# Review of a nanobody design against a helix-hairpin-helix domain

The target was a helix-hairpin-helix domain-containing protein from Gammaproteobacteria: MAAKTQVDINKADAATLALALDGVGMAKAQDIVAHREKIGEFKSLEDLEQVRGIGPATIARNRDKILILPKE

The starting binder was a nanobody (VHH): QVQLVESGGGVVQPGRSLRLSCAASGSLSSFEYIGWYRQAPGKQRELVASIRVSSGKINYADSVKGRFTISRDNSKNTMYLQMNSLKPEDTAVYYCYAISYDSGNPLPGLFSTYWGQGTQVTVSS

This is the structural model for those sequences.
Amino acid sequence: MAAKTQVDINKADAATLALALDGVGMAKAQDIVAHREKIGEFKSLEDLEQVRGIGPATIARNRDKILILPKE
Amino acid sequence: QVQLVESGGGVVQPGRSLRLSCAASGSLSSFEYIGWYRQAPGKQRELVASIRVSSGKINYADSVKGRFTISRDNSKNTMYLQMNSLKPEDTAVYYCYAISYDSGNPLPGLFSTYWGQGTQVTVSS
Repeated sequence: MAAKTQVDINKADAATLALALDGVGMAKAQDIVAHREKIGEFKSLEDLEQVRGIGPATIARNRDKILILPKE
Repeated sequence: QVQLVESGGGVVQPGRSLRLSCAASGSLSSFEYIGWYRQAPGKQRELVASIRVSSGKINYADSVKGRFTISRDNSKNTMYLQMNSLKPEDTAVYYCYAISYDSGNPLPGLFSTYWGQGTQVTVSS
């Protein structure tokens, strides 16, 4: 099977998130990083909806690009 | 390019056990993470178990702790998921996966992922 490039939503910095995710610019990427640092790591794709400007459509467009890994 | 092939799925009654296998065409020791995901009908994919290859640290989803055991045999490039005390909610397609840093762009958190095609596990009376 062909490899897919995915981004770990709990590890990648804002620049990497903005590069990797469709419809997520630097401002939204910074909000993602701020959320995981302030509130806690994401446990599911649904947790991303708590970030301003990220809704079901953005998550659906990026579902195959998002990887959620356990913290170390 | 690495290929992953799952086997061992089937239909079993609640309380029974199954052992899933995942054979890799390349070395499992070359990856950052290896493990298992599952996806039940109408639900998003859920991490079941993972091994961080460098440390050997294993992580399980809360829903399977104490019942499932991930292991590997590097000489056979194969990993396993022993599933004991199966419940109807364990019904899902189980995928093995392997993760390496993206070779073209070595940024933290950016990975190349490889997935098997999945094996069905159905727990039903």

Residues are numbered sequentially along each chain, not by an antibody scheme. All structures and binding effects described here were computed, not measured in a laboratory.

The site joined the two ends of the target. The binder's CDR3 ran along the target's N-terminal strand, making backbone hydrogen bonds with K4, Q6 and the following D8, and reached the helix bearing T16. The target's C-terminal stretch, L67 to E72, met all three CDRs and the framework.

Each trial mutated the binder and was compared with the reference, the best design up to that point.

## 1. Y33R + G109E

In CDR1, Y33 lay against target L69 and hydrogen-bonded to E72. In CDR3, G109 made a backbone hydrogen bond with target D8. Predicted binding was reduced, and the model could not place the binder reliably. A glutamate beside the acidic D8 may have been repelled, or the aromatic ring may have been missed, but the effects could not be separated.

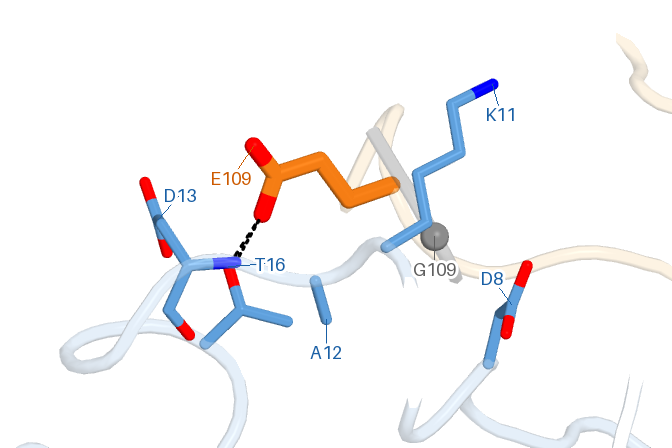
G109E near target D8, K11 and D13, with the old side chain gray, the new one orange and target residues blue. In every panel, a dashed line is a polar contact in that particular model; the discussion ignores those that don't recur across predictions.

## 2. R52H + L110Y

R52, in CDR2, formed a salt bridge with target E72, while L110, in CDR3, nestled against target T5, V7 and T16. The predicted effect was negative, with no dependable binding geometry. Histidine is shorter than arginine and mostly neutral, and tyrosine is bulkier than leucine, so either could have contributed.

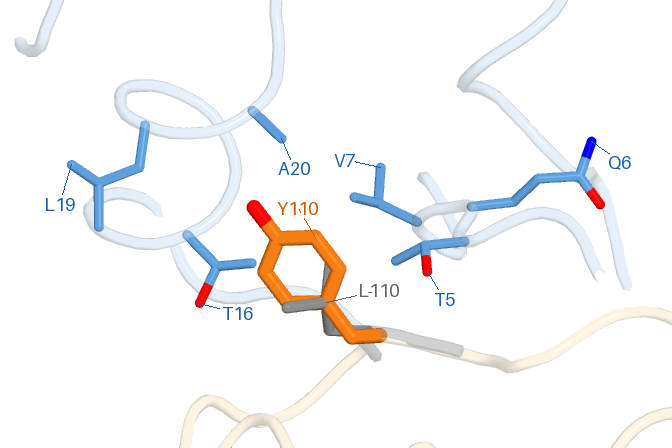
L110Y among target T5, V7, T16 and A20.

## 3. G109W + F111Q

Both CDR3 residues paired with the target backbone, G109 at D8 and F111 at Q6. The F111 ring also touched target D8, L67 and L69. The combination was computed to be unfavorable and left the binder's position uncertain. Tryptophan may have crowded a spot suited to glycine, though neither mutation was tested alone.

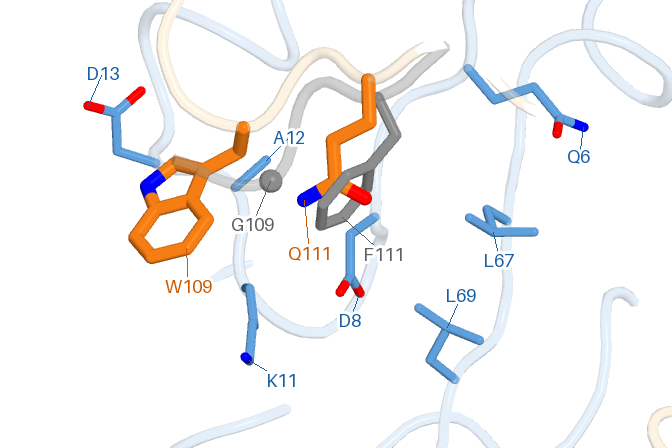
F111Q and G109W near target Q6, D8, L67 and L69.

## 4. L107F

L107, in CDR3, rested on T16 in the target helix. With phenylalanine there, predicted binding was reduced. No reliable complex emerged to show why; a rigid ring may fit this surface less well than a branched aliphatic chain.

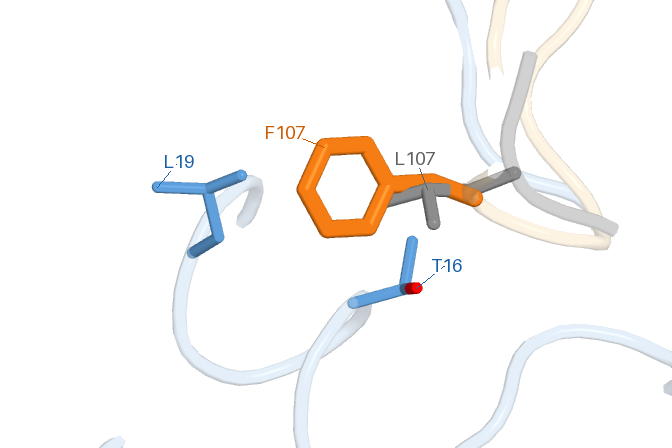
L107F beside target T16 and L19.

## 5. T113R

T113, in CDR3, hydrogen-bonded to the backbone of target K4 through both its main chain and its side chain. It also hydrogen-bonded to target Q6 and lay against Q6 and L67. The mutation was computed to be unfavorable, and the binding arrangement became uncertain. A long cationic side chain was probably hard to accommodate where compact threonine had fitted.

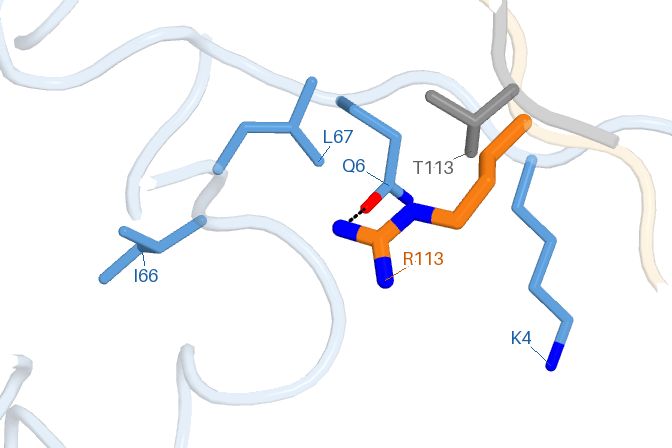
T113R near target K4, Q6 and L67.

## 6. Y101P

Y101, in CDR3, only grazed target K11. The predicted effect of proline was positive, and this design became the reference. P101 had no consistent contact with the target. Its neighbor D102 settled against target T5, while binder R52 lost its salt bridge with target E72. These contacts do not clearly explain the gain; proline restricts the backbone and may have steadied the loop in a suitable shape.

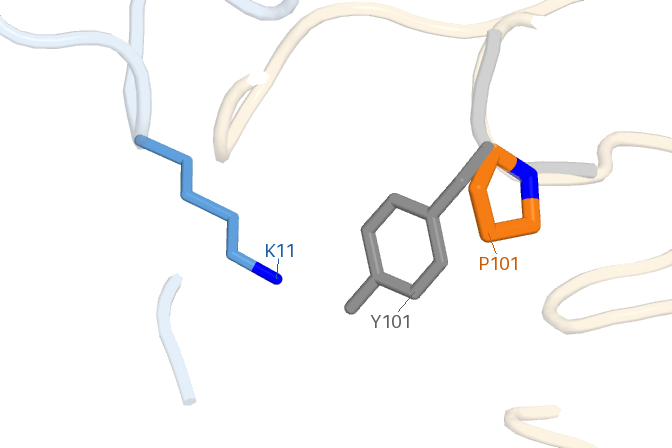
Y101P with target K11.

## 7. L110Q

L110 sat against target T5, V7 and T16, between the strand and the helix. Predicted binding was greatly reduced, and no trustworthy complex was obtained. Glutamine is close to leucine in size, which suggests that the problem was a polar amide in a place that favors a nonpolar side chain.

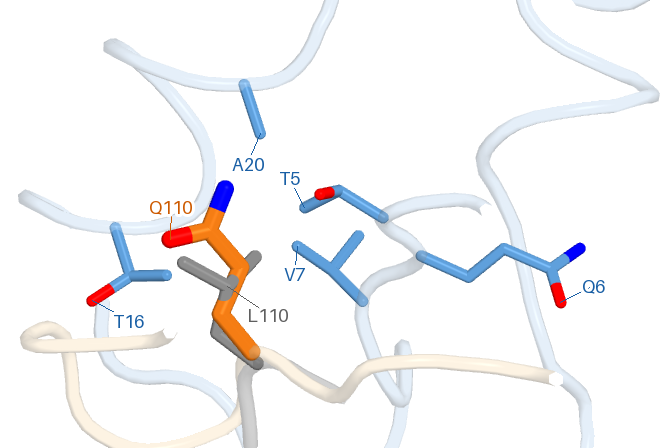
L110Q among target T5, V7, T16 and A20.

## 8. Y114R

Y114, at the end of CDR3, covered target A3. The predicted effect was negative. Arginine still reached A3, but binder D102 no longer lay against target T5. A flexible, charged chain probably covered this small nonpolar patch less well than a flat ring.

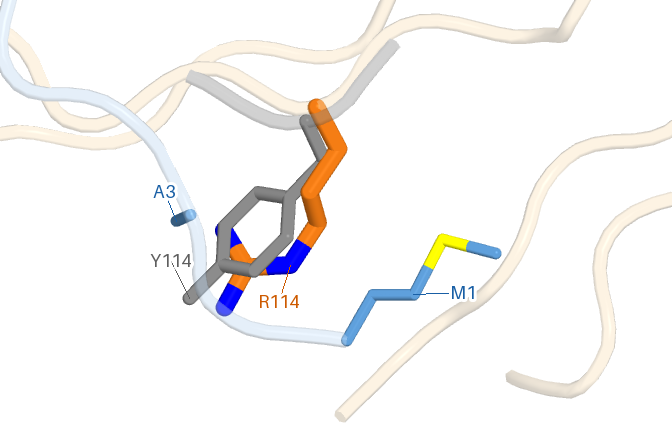
Y114R beside target M1 and A3.

## 9. T113G

This mutation removed the side chain through which T113 engaged target K4, Q6 and L67. It was computed to be unfavorable. G113 kept only the main-chain hydrogen bond with K4, and binder D102 lost its hold on target T5. Glycine likely left a gap and loosened the strand pairing.

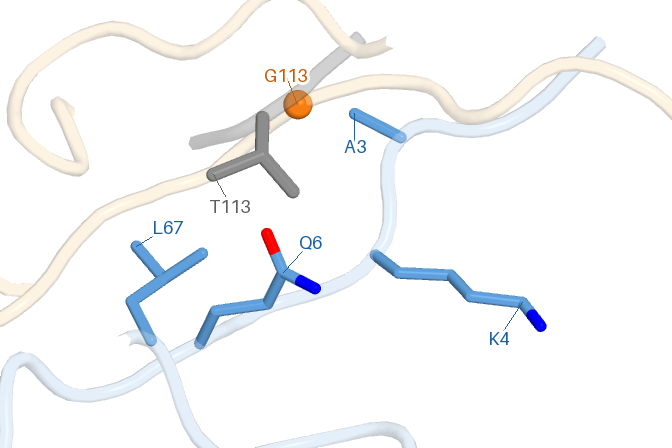
T113G near target K4, Q6 and L67.

## 10. L110E

An acidic residue replaced the leucine lying against target T5, V7 and T16. The predicted effect was strongly negative, and the model found no convincing placement. Burying a carboxylate costs water contacts that this surface probably could not replace, in line with the glutamine result.

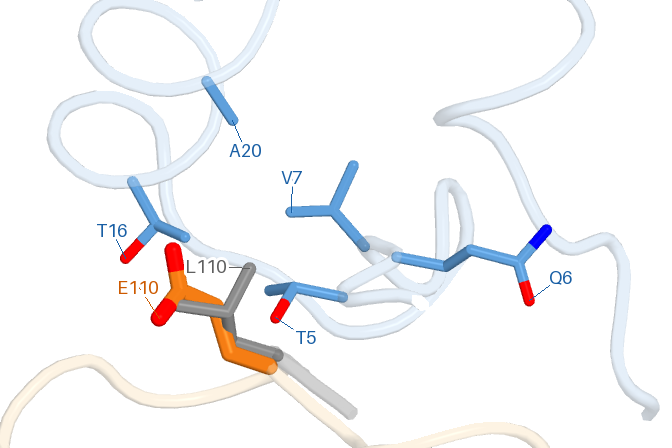
L110E among target T5, V7, T16 and A20.

## 11. L110Y

Tyrosine was now tried alone in place of the leucine at target T5, V7 and T16. Predicted binding was sharply reduced, again without a reliable complex. The ring was probably too large or rigid for the space. This mutation could therefore have accounted for the loss in trial 2, though the effect of R52H remained unknown.

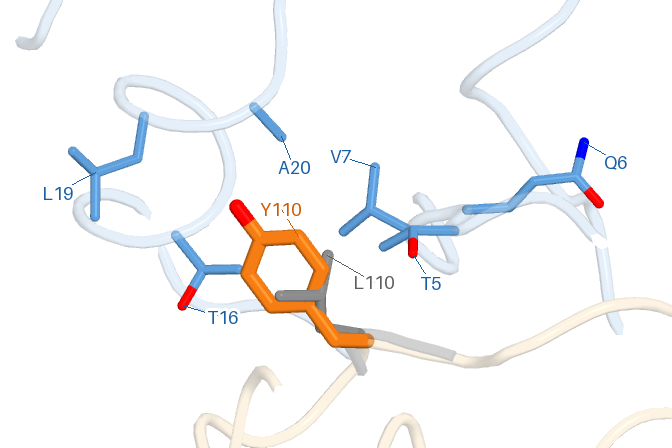
L110Y with target V7, T16, L19 and A20.

## 12. Y114I

Isoleucine, nonpolar and branched, replaced the ring over target A3. The change was computed to be unfavorable. I114 still touched A3, but binder T113 lost its contact with target L67 and its side-chain hydrogen bond to the K4 backbone, and binder D102 eased away from target T5. Hydrophobicity alone seemed insufficient; the ring's shape may have helped seat the neighboring residues.

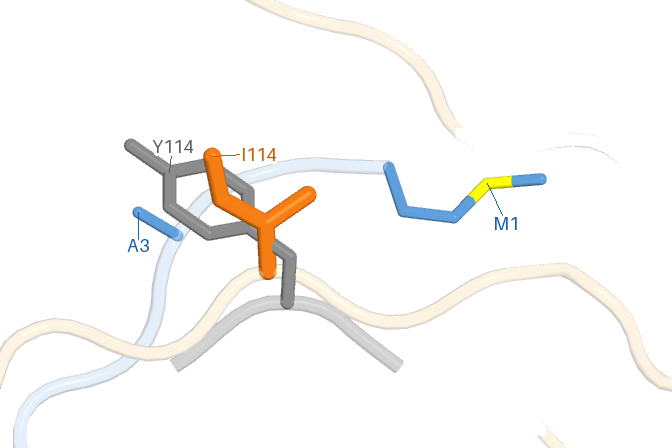
Y114I beside target M1 and A3.

## 13. I99S + L110M

I99, in CDR3, touched target L67 and L69, and L110 touched target T5, V7 and T16. Predicted binding was improved, and both mutations joined Y101P in the reference.

S99 only brushed L67, while M110 contacted target Q6, V7, T16 and A20. Binder R45 gained a salt bridge with target D64, and Y114 extended to target A2. Binder D102 lost its hold on target T5, and T113 its side-chain hydrogen bond to the target K4 backbone. Methionine is nonpolar and flexible, so it may have fitted where polar or aromatic residues had not. Neither mutation was isolated, however, so the gain belonged to the pair.

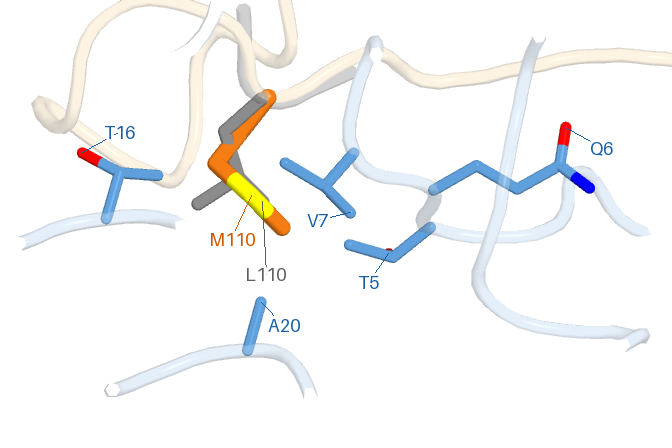
L110M among target Q6, V7, T16 and A20.

## 14. Y114N

Y114 now covered both A2 and A3 of the target. With asparagine, the predicted effect was negative. N114 scarcely reached A3, and a restored hydrogen bond from binder D102 to target T5 did not compensate. Together with arginine and isoleucine, this suggested a preference for a broad aromatic surface here.

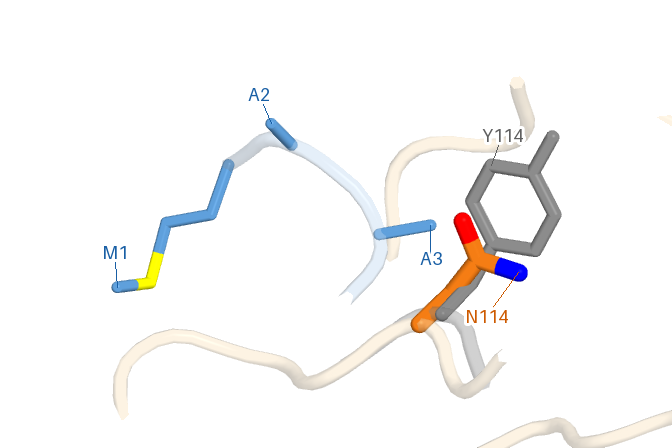
Y114N near target M1, A2 and A3.

## 15. D102P + S112T

Both CDR3 residues made only glancing contact, D102 with target T5 and S112 with target A3 and K4. The pair was computed to be highly unfavorable. P102 had no lasting contact, and T112 remained as peripheral as serine. Binder Y37 gained target L67, while Y114 lost target A2. Such small shifts do not explain so large a loss. A second proline directly after P101 may have distorted the loop, but S112T could not be excluded.

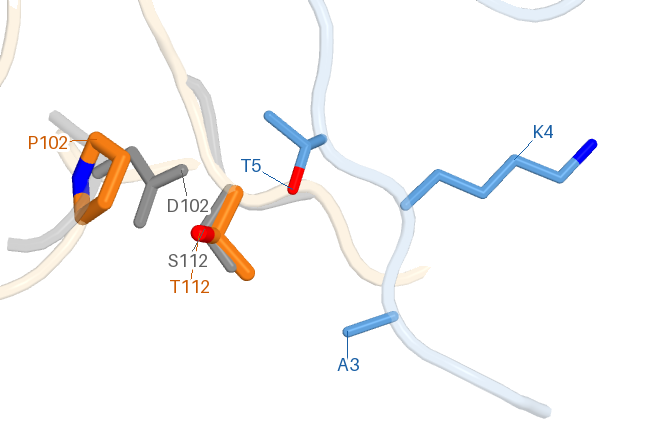
S112T and D102P near target A3, K4 and T5.

## 16. T113V

In this reference, T113 had a main-chain hydrogen bond with target K4 and a side-chain one with target Q6. Predicted binding was essentially unchanged, and the mutation was not kept. Valine preserved the K4 bond and lay against target Q6 and L67. Binder D102 regained its hydrogen bond to target T5, while R45 lost its salt bridge with target D64. Given the arginine and glycine results, a compact, beta-branched shape seemed to matter more than the hydroxyl.

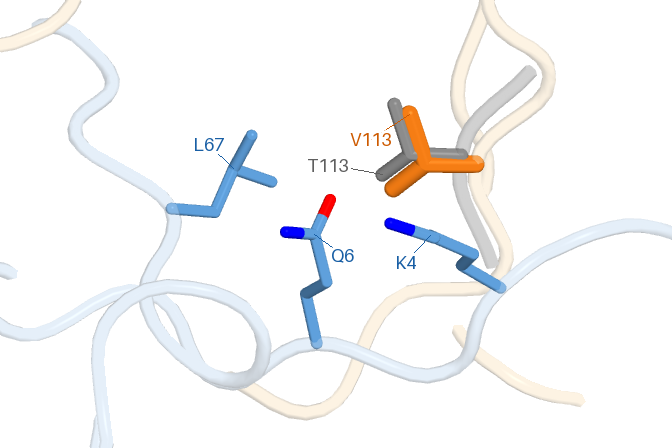
T113V near target K4, Q6 and L67.

## 17. Y33W + S112N

Y33 lay over target L69 and P70, and S112 skimmed target A3 and K4. The predicted effect was roughly neutral, so the reference stayed as it was. W33 kept both contacts and added target E72, N112 hydrogen-bonded to target T5, and binder Q117 reached target M1. The added contacts brought no net predicted gain, although opposing effects could have cancelled.

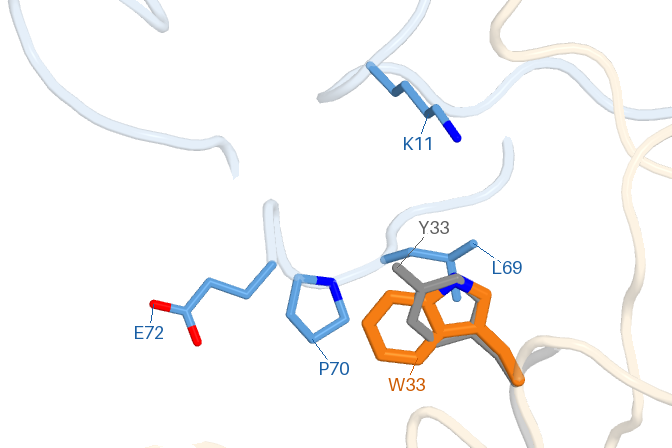
Y33W beside target L69, P70 and E72.

## 18. F111T

F111 paired with the backbone of target Q6, and its ring touched target D8, L67 and L69. Predicted binding was greatly improved, and the mutation entered the reference.

T111 kept the backbone pairing and the L67 contact, and its hydroxyl added a hydrogen bond to the Q6 backbone. Binder E32 gained a salt bridge with target K11, while binder R52 no longer sat close to that like charge. Binder Y37 met target L67. The salt bridge from binder R45 to target D64 and the hydrogen bond from T113 to target Q6 were lost. Threonine favors strands, and its short polar side chain probably reinforced the pairing while letting the surroundings resettle. Glutamine, tried only alongside G109W, is polar too but longer and not beta-branched.

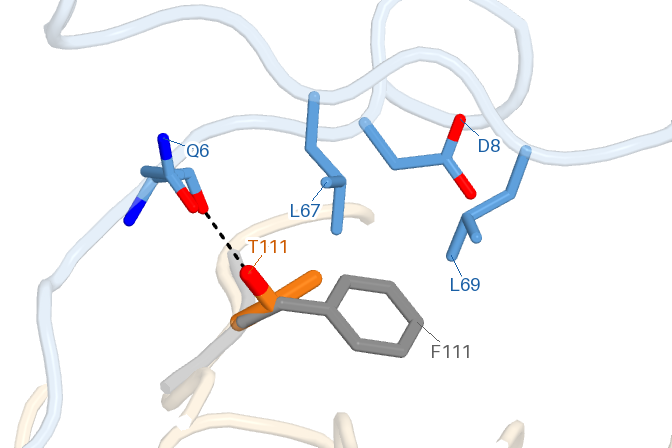
F111T near target Q6, D8, L67 and L69.

## 19. Y33G

This mutation removed the CDR1 ring that covered target L69 and P70. Predicted binding was reduced, and the reference was retained. G33 made only faint contact with L69. Binder Y37 lost target L67 and its hydrogen bond to the I68 backbone, Q44 shifted from target L45 to R63, and L47 met target I68. Binder E32 also came near the like-charged target D8. The ring likely helped position the binder on the C-terminal stretch, consistent with tryptophan being tolerated in trial 17.

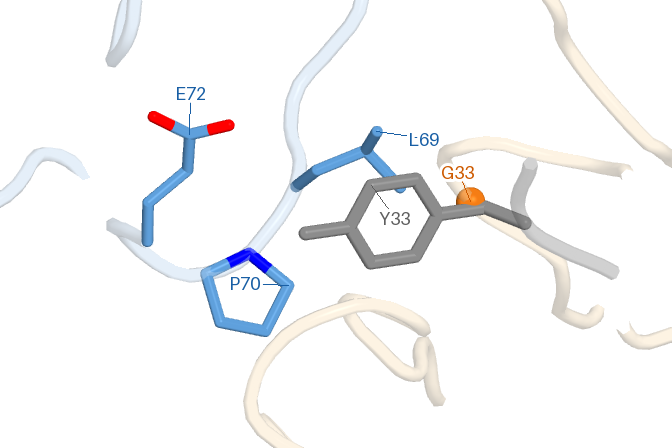
Y33G near target L69, P70 and E72.

## The final design

The best design came from trial 18 and carried I99S + Y101P + L110M + F111T: QVQLVESGGGVVQPGRSLRLSCAASGSLSSFEYIGWYRQAPGKQRELVASIRVSSGKINYADSVKGRFTISRDNSKNTMYLQMNSLKPEDTAVYYCYASSPDSGNPLPGMTSTYWGQGTQVTVSS

Its predicted binding was greatly improved over the start, and its interface was modelled with confidence.

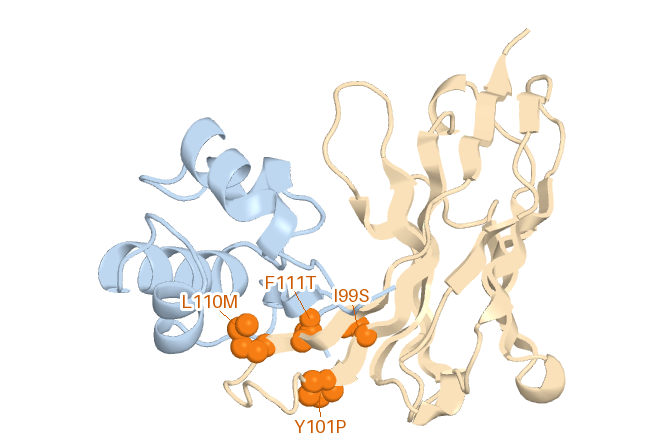
The whole final complex, with the target pale blue, the binder pale orange and side chains that differ from the start as orange spheres.

## What the predictions favor

The predictions favor a CDR3 that pairs with the target's N-terminal strand, through backbone bonds from binder G109 to target D8, T111 to Q6 and T113 to K4. Small beta-branched residues suited this segment: threonine at 111, and threonine or valine, rather than arginine or glycine, at 113. G109 is safest retained, though it was only mutated in pairs.

Against target V7 and T16, binder position 110 called for a nonpolar, nonaromatic side chain such as leucine or methionine. Glutamine, glutamate and tyrosine all caused large predicted losses. Leucine was also preferred to phenylalanine at 107. Proline was favorable at 101, whereas another at 102, combined with S112T, was strongly disfavored.

Aromatic rings were favored at binder 114, over target M1 to A3, and at 33, over target L69 and P70. Binder Y37, L47, Y97 and W115 completed the cover of target L67 to P70, and salt bridges joined binder E32, K57 and D62 to target K11, E72 and K43, respectively; none of these binder residues was mutated. Salt bridges came and went as predicted binding improved, so the predictions give priority to strand pairing and well-fitted side chains.